User: How can a small helical binder cover a surface where greasy, aromatic side chains lie among charged groups and exposed loop backbone? My target is a HEPN AbiU2-like domain-containing protein from Gammaproteobacteria.

Target sequence: MEEIPVSTLKVFGTQSMLLNEISRCIKFARKMDGLESSADRFVKSSLLKQAIVVWYQVFGSRGEDCHWSQVVGKQNIIKPFSRDSILGSLETDLAEWSSYHEDMKRLRDKFIAHFDMDTEADYFPSMDFALSVTEAYRDWLYALFTEYQKSFPVRAGFFDTDEFNALIEREWEEKT

Starting 64-residue minibinder: MQEIAEELVNEFIELAEGMPLERMFVEGVLEFVRPEREPISGMSEEETKIYVFLKIIQYFFEGR

Modelled complex:
Amino acid sequence: MEEIPVSTLKVFGTQSMLLNEISRCIKFARKMDGLESSADRFVKSSLLKQAIVVWYQVFGSRGEDCHWSQVVGKQNIIKPFSRDSILGSLETDLAEWSSYHEDMKRLRDKFIAHFDMDTEADYFPSMDFALSVTEAYRDWLYALFTEYQKSFPVRAGFFDTDEFNALIEREWEEKT
Amino acid sequence: MQEIAEELVNEFIELAEGMPLERMFVEGVLEFVRPEREPISGMSEEETKIYVFLKIIQYFFEGR
Repeated sequence: MEEIPVSTLKVFGTQSMLLNEISRCIKFARKMDGLESSADRFVKSSLLKQAIVVWYQVFGSRGEDCHWSQVVGKQNIIKPFSRDSILGSLETDLAEWSSYHEDMKRLRDKFIAHFDMDTEADYFPSMDFALSVTEAYRDWLYALFTEYQKSFPVRAGFFDTDEFNALIEREWEEKT
Repeated sequence: MQEIAEELVNEFIELAEGMPLERMFVEGVLEFVRPEREPISGMSEEETKIYVFLKIIQYFFEGR
């Protein structure tokens, strides 16, 4: 059985938290579809900005500390996640993916600058692509965890993330 | 070894300060690493780190 370096397991753990943040931001923003108040638009925009910034940490430049290649390149336990995995999950070609990736980079750069951003974003790329890539990589990471954890039998008491998501969704719905 | 586990979990709690949605759940990670649930006595320092990271990963995947 092959080992994963401890430093790579730390990146793995960080990525699992980042992927959850991306998914929750996008899903909560979708719950706000059709809400038109200034406050609703501000909160939705804030969720999408956060999703894009965190998404780029995992799927952006290979120089990102938490880029997906930092885990994939340091394990030989399961078949590697790859750009072909991304293209397959999106059912798209390299040209469309490259254009999307560049759009996400440009938006991330704007949001980090803060100086160039006003109250609302005028354009967001499809969050369906961002979410699909996030879920594909999350599924791959969970497969990696499932195979690796067999060396360390793991049963722990739960913190129920679904209750948190349900609470946030209820509060959002009640404001409308 | 308990001290090592708590230090690693606290690093993740600090990291979550930049992730407002995940921050709300992060404090529960310490509950997952408590000795009464999984014994970590007798592990080397490296084994303890591996165990803690696997618990953190499990928390974020299965604690939905």

Expert: It has to bury the nonpolar patches while leaving polar groups with partners or water. The starting binder lays helix 3 along the target's helices, while helix 2 reaches from target Arg24 to the loop around target Phe159. All structures here are computed, and each change's effect is inferred from a prediction of the interface, not measured.

User: What does Pro39→Tyr + Arg64→Tyr do?

Expert: It ranks better and becomes the working design. In helix 2, Tyr39 lies against target Arg155, where proline had no steady partner. At the binder's tail, Tyr64 trades backbone hydrogen bonds with target Thr161 and Asp162 for packing against Arg138. Aromatic rings stack well on arginine, but either change could be responsible.

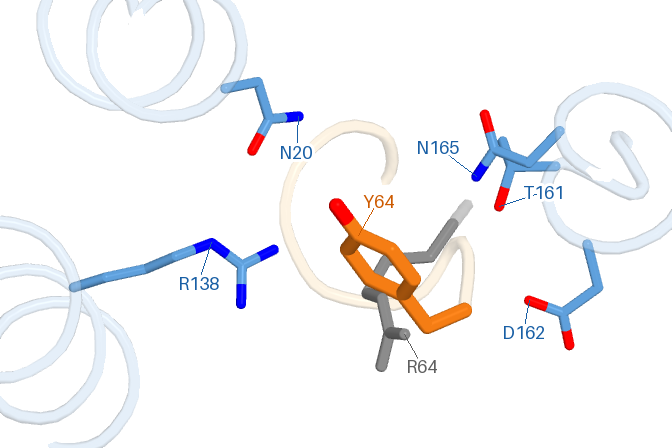
Arg64→Tyr near target Arg138, Thr161 and Asp162, with the old side chain gray, the new one orange and target residues blue. Throughout, dashed lines are the polar contacts of just the one model drawn; the text follows the consensus of the predictions, so the two can differ.

User: And Lys49→Val + Phe53→Asp, in helix 3?

Expert: This pair is predicted to be severely damaging. Lys49 touched target Val6, and Phe53 covered target Val6, Leu9 and Lys10. The variant cannot be placed reliably, so its contacts are unknown, though a carboxylate on that largely nonpolar patch is a plausible cause.

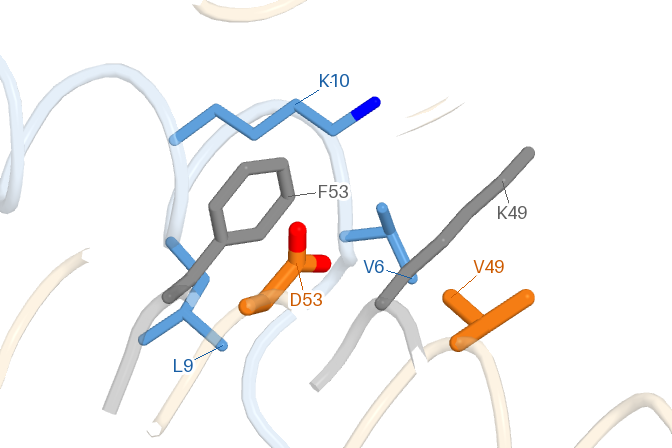
Lys49→Val + Phe53→Asp beside target Val6, Leu9 and Lys10.

User: How does Glu22→Leu + Glu36→Gln fare?

Expert: It ranks far worse, and the binder shifts. Glu22, early in helix 2, formed a salt bridge with target Arg24 and touched Met17, Asn20 and Glu21; leucine keeps only Met17. Position 36 gives up just a glancing contact with target Arg155, so the lost bridge is the likelier explanation.

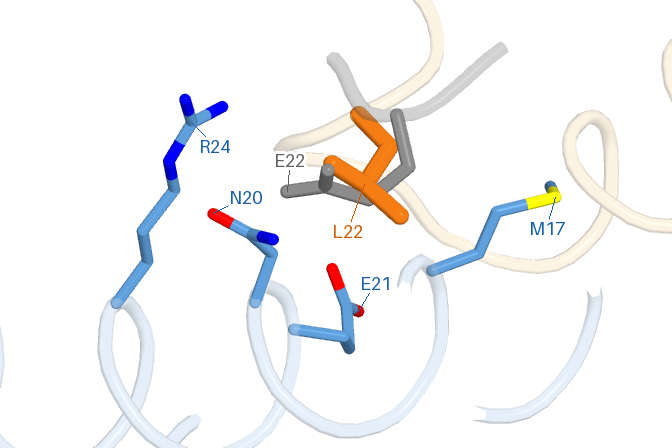
Glu22→Leu near target Met17 and Arg24, with the old binder overlaid on the new pose.

User: What about Pro35→Lys?

Expert: It is predicted to strengthen binding and is carried forward. Proline had no stable contact, whereas lysine reaches target Phe158, probably with its hydrocarbon stem. Removing a proline may also suit helix 2.

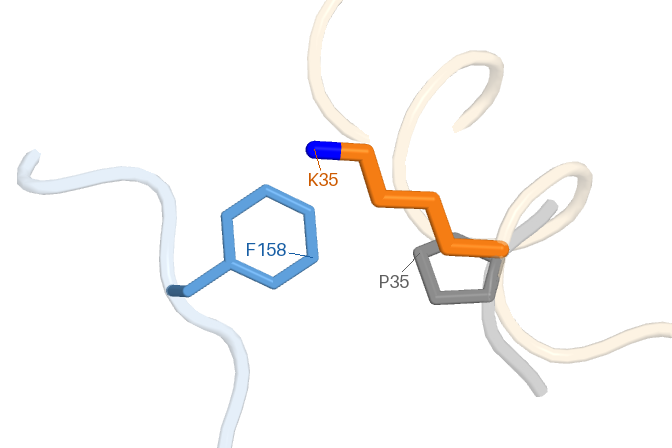
Pro35→Lys beside target Phe158.

User: What happens with Met19→Ile + Gly63→Ala?

Expert: Predicted binding weakens sharply. In the loop before helix 2, Ile19 keeps target Met17 and Glu21 but loses Leu18. At the end of helix 3, the backbone of residue 63 bonds to target Arg24 and Asn165 instead of Thr161. The flexibility of methionine or glycine may matter, but these modest shifts do not clearly explain so large a drop.

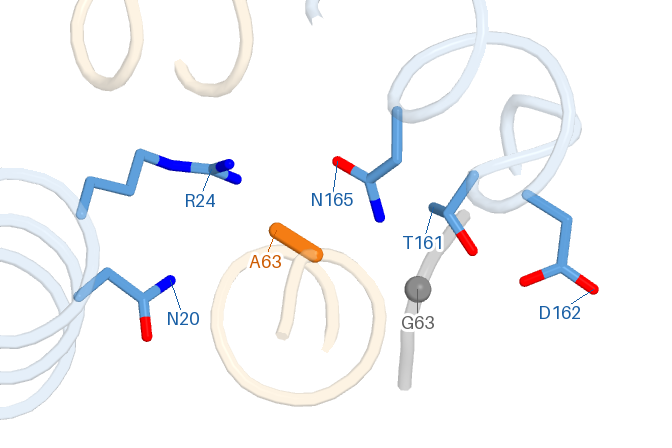
Gly63→Ala near target Arg24, Thr161 and Asn165.

User: And Phe32→Asp, in helix 2?

Expert: This is predicted to be advantageous and joins the working design. Phenylalanine rested on target Ala156, Gly157 and Phe158. Aspartate stays against Gly157 and hydrogen-bonds to the Phe158 backbone, while binder Tyr59 gains a bond to the backbone of target Phe159. This stretch of loop seems to reward polar partners.

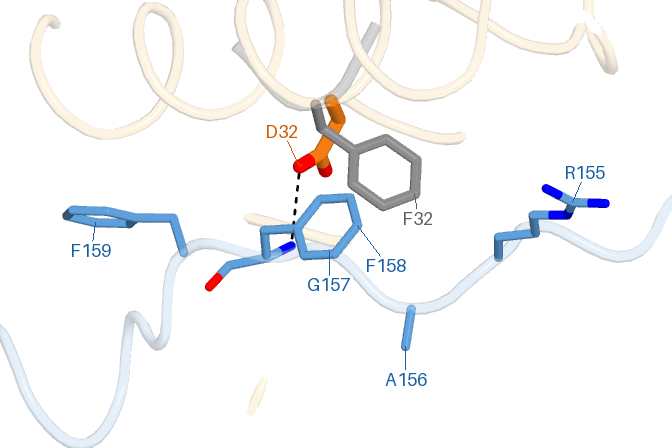
Phe32→Asp along the target loop from Arg155 to Phe159.

User: How about Glu46→Leu + Phe60→Ile?

Expert: The variant ranks worse. These helix 3 positions keep their main partners: target Val6 for residue 46, and target Ser16 and Met17 for residue 60. Isoleucine loses the ring's packing against target Asn20 and may fill the space less well, though the two changes are not separated.

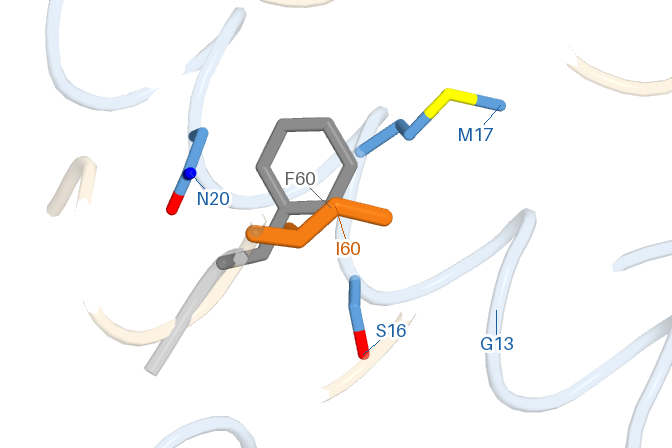
Phe60→Ile beside target Ser16, Met17 and Asn20.

User: What does Phe61→Trp do?

Expert: It is predicted to weaken binding. Late in helix 3, tryptophan retains target Arg138, Leu141 and Tyr142 and adds Phe145. The extra contact brings no benefit, perhaps because the larger ring crowds the site.

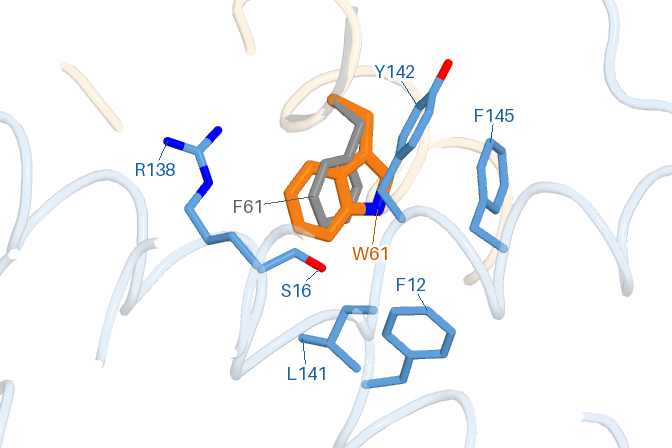
Phe61→Trp among target Arg138, Leu141, Tyr142 and Phe145.

User: And Glu47→Val?

Expert: It is predicted to be tolerated, with no gain, so the working design keeps glutamate. Either side chain touches target Phe152 from early in helix 3, suggesting that this contact does not depend on charge.

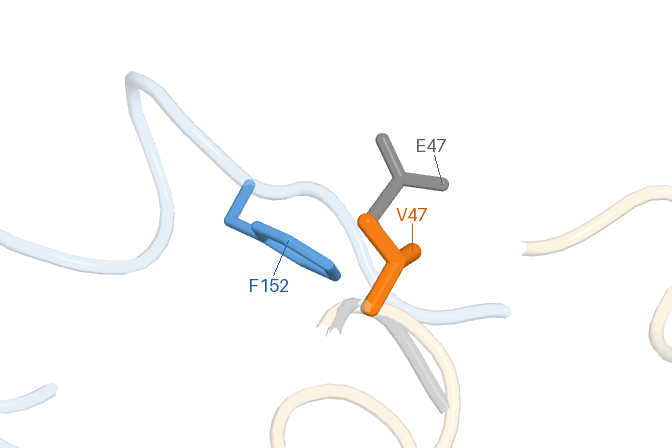
Glu47→Val beside target Phe152.

User: What comes of Glu22→Tyr + Asp32→Ser?

Expert: A large loss in predicted binding. Tyr22 bonds to the backbone of target Asn20 and Glu21 and leans on Arg24, but cannot form the salt bridge. Ser32 touches target Phe158 without aspartate's backbone hydrogen bond. Losing either carboxylate could account for the result.

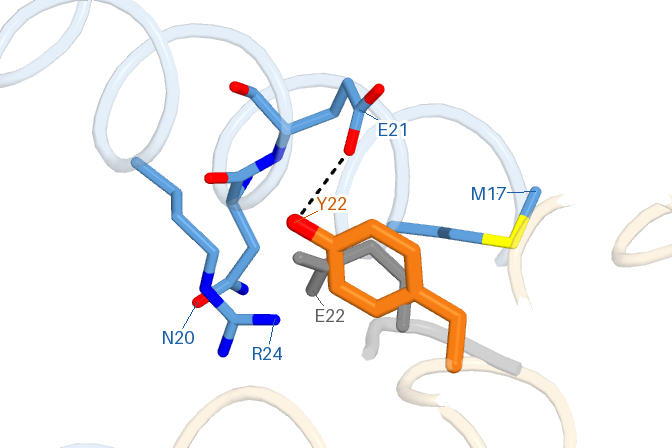
Glu22→Tyr near target Asn20, Glu21 and Arg24.

User: How does Lys55→Ile + Gln58→Trp compare?

Expert: It ranks below the working design. In the middle of helix 3, Ile55 still meets target Val154 but lacks lysine's hydrogen bond to the Arg155 backbone. Trp58 keeps target Phe145 and Val154 and adds Ala156. The added nonpolar surface apparently fails to replace that bond.

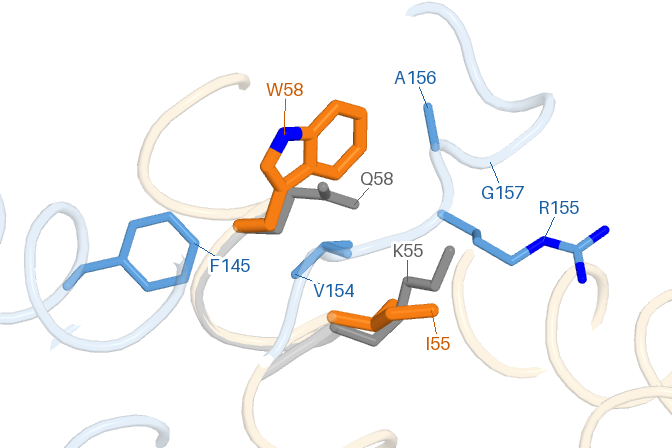
Lys55→Ile + Gln58→Trp near target Phe145, Val154, Arg155 and Ala156.

User: What about Met24→Tyr + Glu62→Gln?

Expert: The ranking is essentially unchanged, and neither is kept. Tyr24, in helix 2, adds target Phe159 to its contact with Phe164. In helix 3, Glu62 only grazed the target, whereas glutamine hydrogen-bonds to target Thr161 and the Phe159 backbone. Such bonds may merely repay the cost of displacing water.

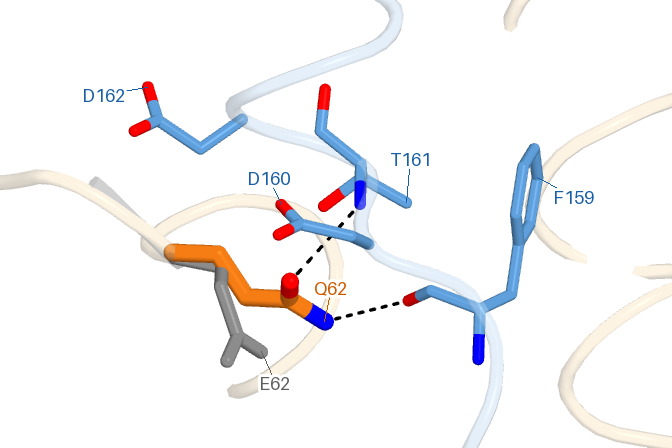
Glu62→Gln beside target Phe159 and Thr161.

User: And Phe25→Asn + Tyr51→Val?

Expert: Together they are predicted to weaken binding greatly. From helix 2, Phe25 covered target Phe159, Thr161 and Phe164; asparagine hardly reaches Phe159. In helix 3, Val51 keeps target Phe152 but loses Val154 and a hydrogen bond to the Arg155 backbone. Both changes strip away packing, so both may contribute.

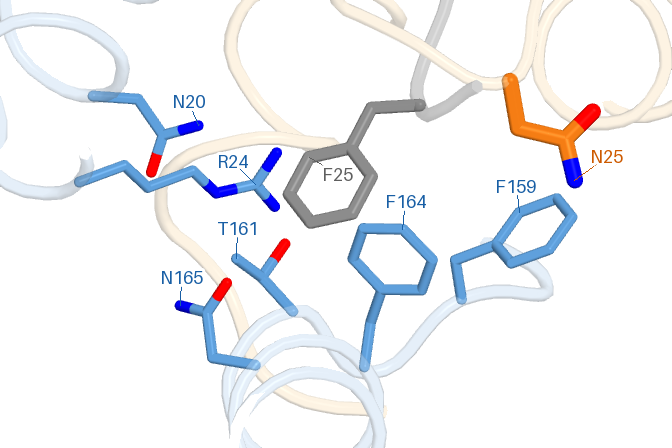
Phe25→Asn near target Phe159, Thr161 and Phe164.

User: What does Tyr59→Gln do?

Expert: It ranks about level and is not adopted. Glutamine holds target Phe159 and Thr161 but loses Gly157 and the bond to the Phe159 backbone. Its helix 3 neighbor Gln58 gains a bond to the backbone of target Arg155, which may compensate.

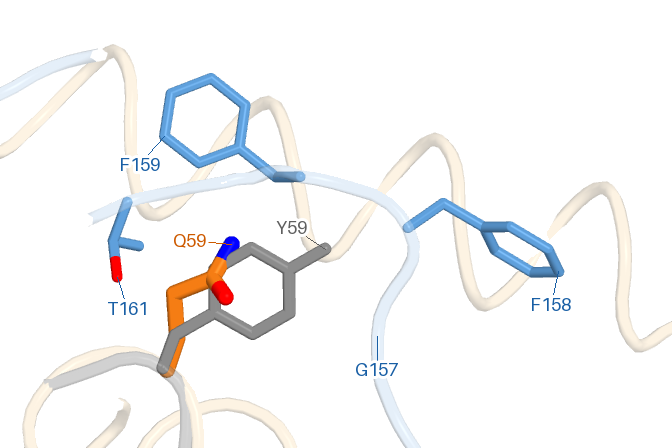
Tyr59→Gln beside target Gly157, Phe159 and Thr161.

User: How about Phe61→Ala?

Expert: It is predicted to be tolerated, though the working design keeps phenylalanine. Alanine retains target Tyr142 and loses Arg138 and Leu141, while binder Tyr64 gains backbone hydrogen bonds to target Asn20 and Ser23. Given the tryptophan result, position 61 seems to accept less bulk more readily than more.

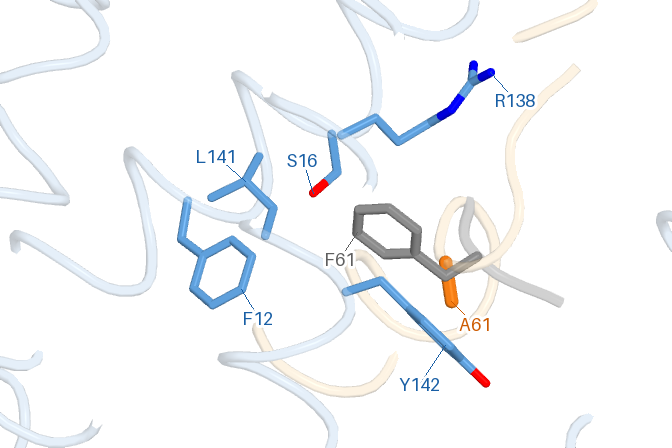
Phe61→Ala among target Arg138, Leu141 and Tyr142.

User: And Lys55→Val on its own?

Expert: That change is predicted to be damaging. Like isoleucine, valine touches target Val154 but cannot donate a side-chain hydrogen bond to the Arg155 backbone. With no second change involved, this supports the inference that lysine's reach and amino group matter.

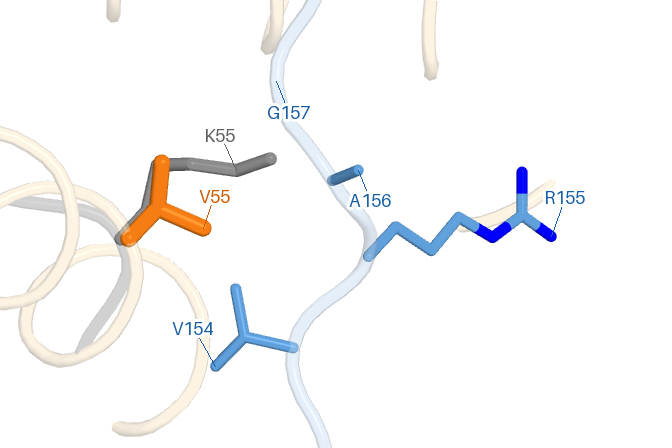
Lys55→Val beside target Val154 and Arg155.

User: What happens with Glu22→Arg + Val26→Glu?

Expert: It ranks worse. Arg22 loses the salt bridge to target Arg24, Glu26 loses valine's faint touch on target Met17, and neither finds a lasting partner. Repulsion between the arginines is plausible, although other contacts around the start of helix 2 also rearrange.

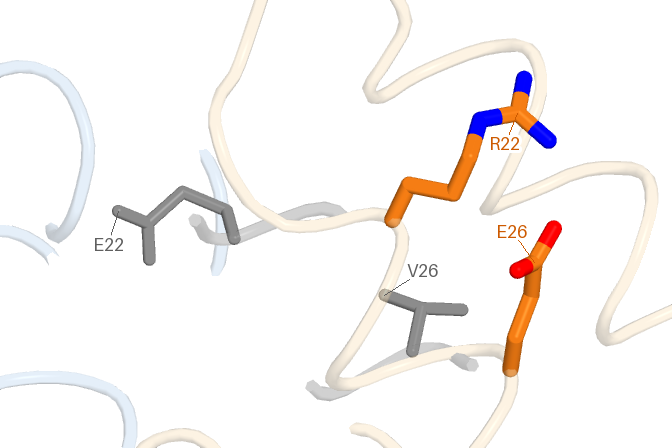
Glu22→Arg + Val26→Glu, with the old binder overlaid on the new pose and no target residue near enough to draw.

User: How does Phe25→Leu + Ile50→Gln fare?

Expert: It is predicted to strengthen binding, and both changes enter the working design. Unlike asparagine, Leu25 stays against target Phe159 and Phe164. In helix 3, binder Gln50 gives up target Val6, keeps Leu9 and Phe152, and adds packing and a hydrogen bond with Tyr148. That bond is an attractive explanation, but neither change is tested alone.

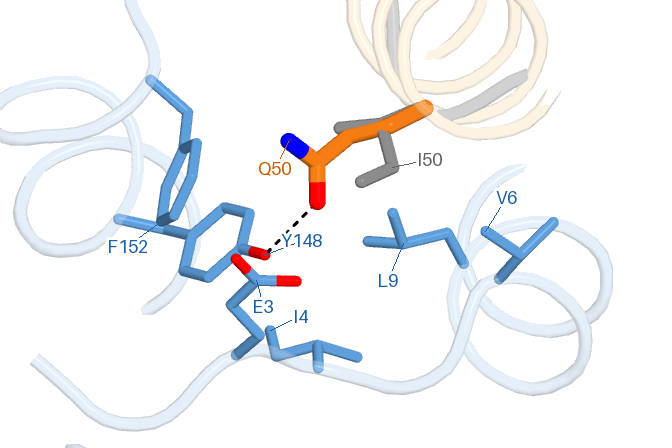
Ile50→Gln among target Val6, Leu9, Tyr148 and Phe152.

User: And Phe53→Leu?

Expert: Predicted binding hardly moves, so phenylalanine stays. Leucine loses target Val6 but still covers Leu9 and Lys10. Set beside the aspartate variant, this suggests that nonpolar character matters more here than the ring.

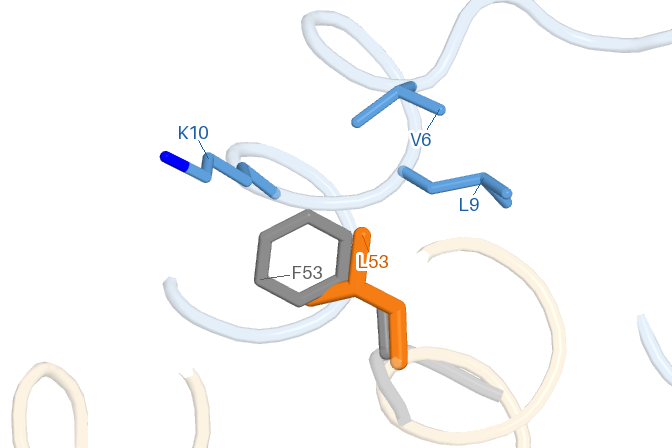
Phe53→Leu beside target Val6, Leu9 and Lys10.

User: Which design ranks best overall?

Expert: The one carrying Phe25→Leu + Phe32→Asp + Pro35→Lys + Pro39→Tyr + Ile50→Gln + Arg64→Tyr. It ranks far better than the start, and its interface is predicted with confidence.

Its sequence: MQEIAEELVNEFIELAEGMPLERMLVEGVLEDVRKEREYISGMSEEETKQYVFLKIIQYFFEGY

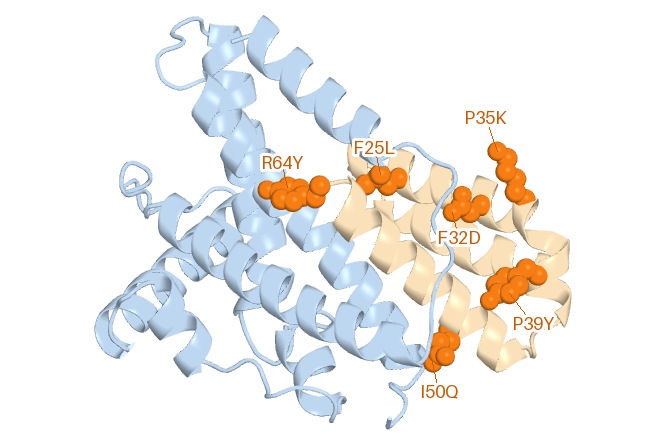
The final complex, with the target pale blue, the binder pale orange and side chains that differ from the start as orange spheres.

User: So what does this target want from a binder?

Expert: The predictions favor nonpolar side chains over its greasy patches: binder position 25 against target Phe159 and Phe164, and position 53 against target Leu9 and Lys10. Leucine can serve at either. Binder Leu21, Leu54 and Ile57 also pack into the interface but are untested, while Met19, Phe60 and Gly63 look worth keeping on the evidence of paired changes.

They also favor well-placed polar groups. Binder Asp32 and Lys55 bond to the target's loop backbone, and each is supported by a single-change variant. Binder Glu22 pairs with target Arg24, and every variant replacing it ranks lower, though always alongside another change. The best design also sets Gln50 against target Tyr148, Lys35 against target Phe158, and Tyr39 and Tyr64 against target arginines.

The predictions argue against small polar residues at binder positions 25 and 53, branched nonpolar ones at 55, tryptophan at 61, and losing the negative charge at 22. Positions 47 and 59 look more forgiving, and extra contacts alone do not reliably improve predicted binding.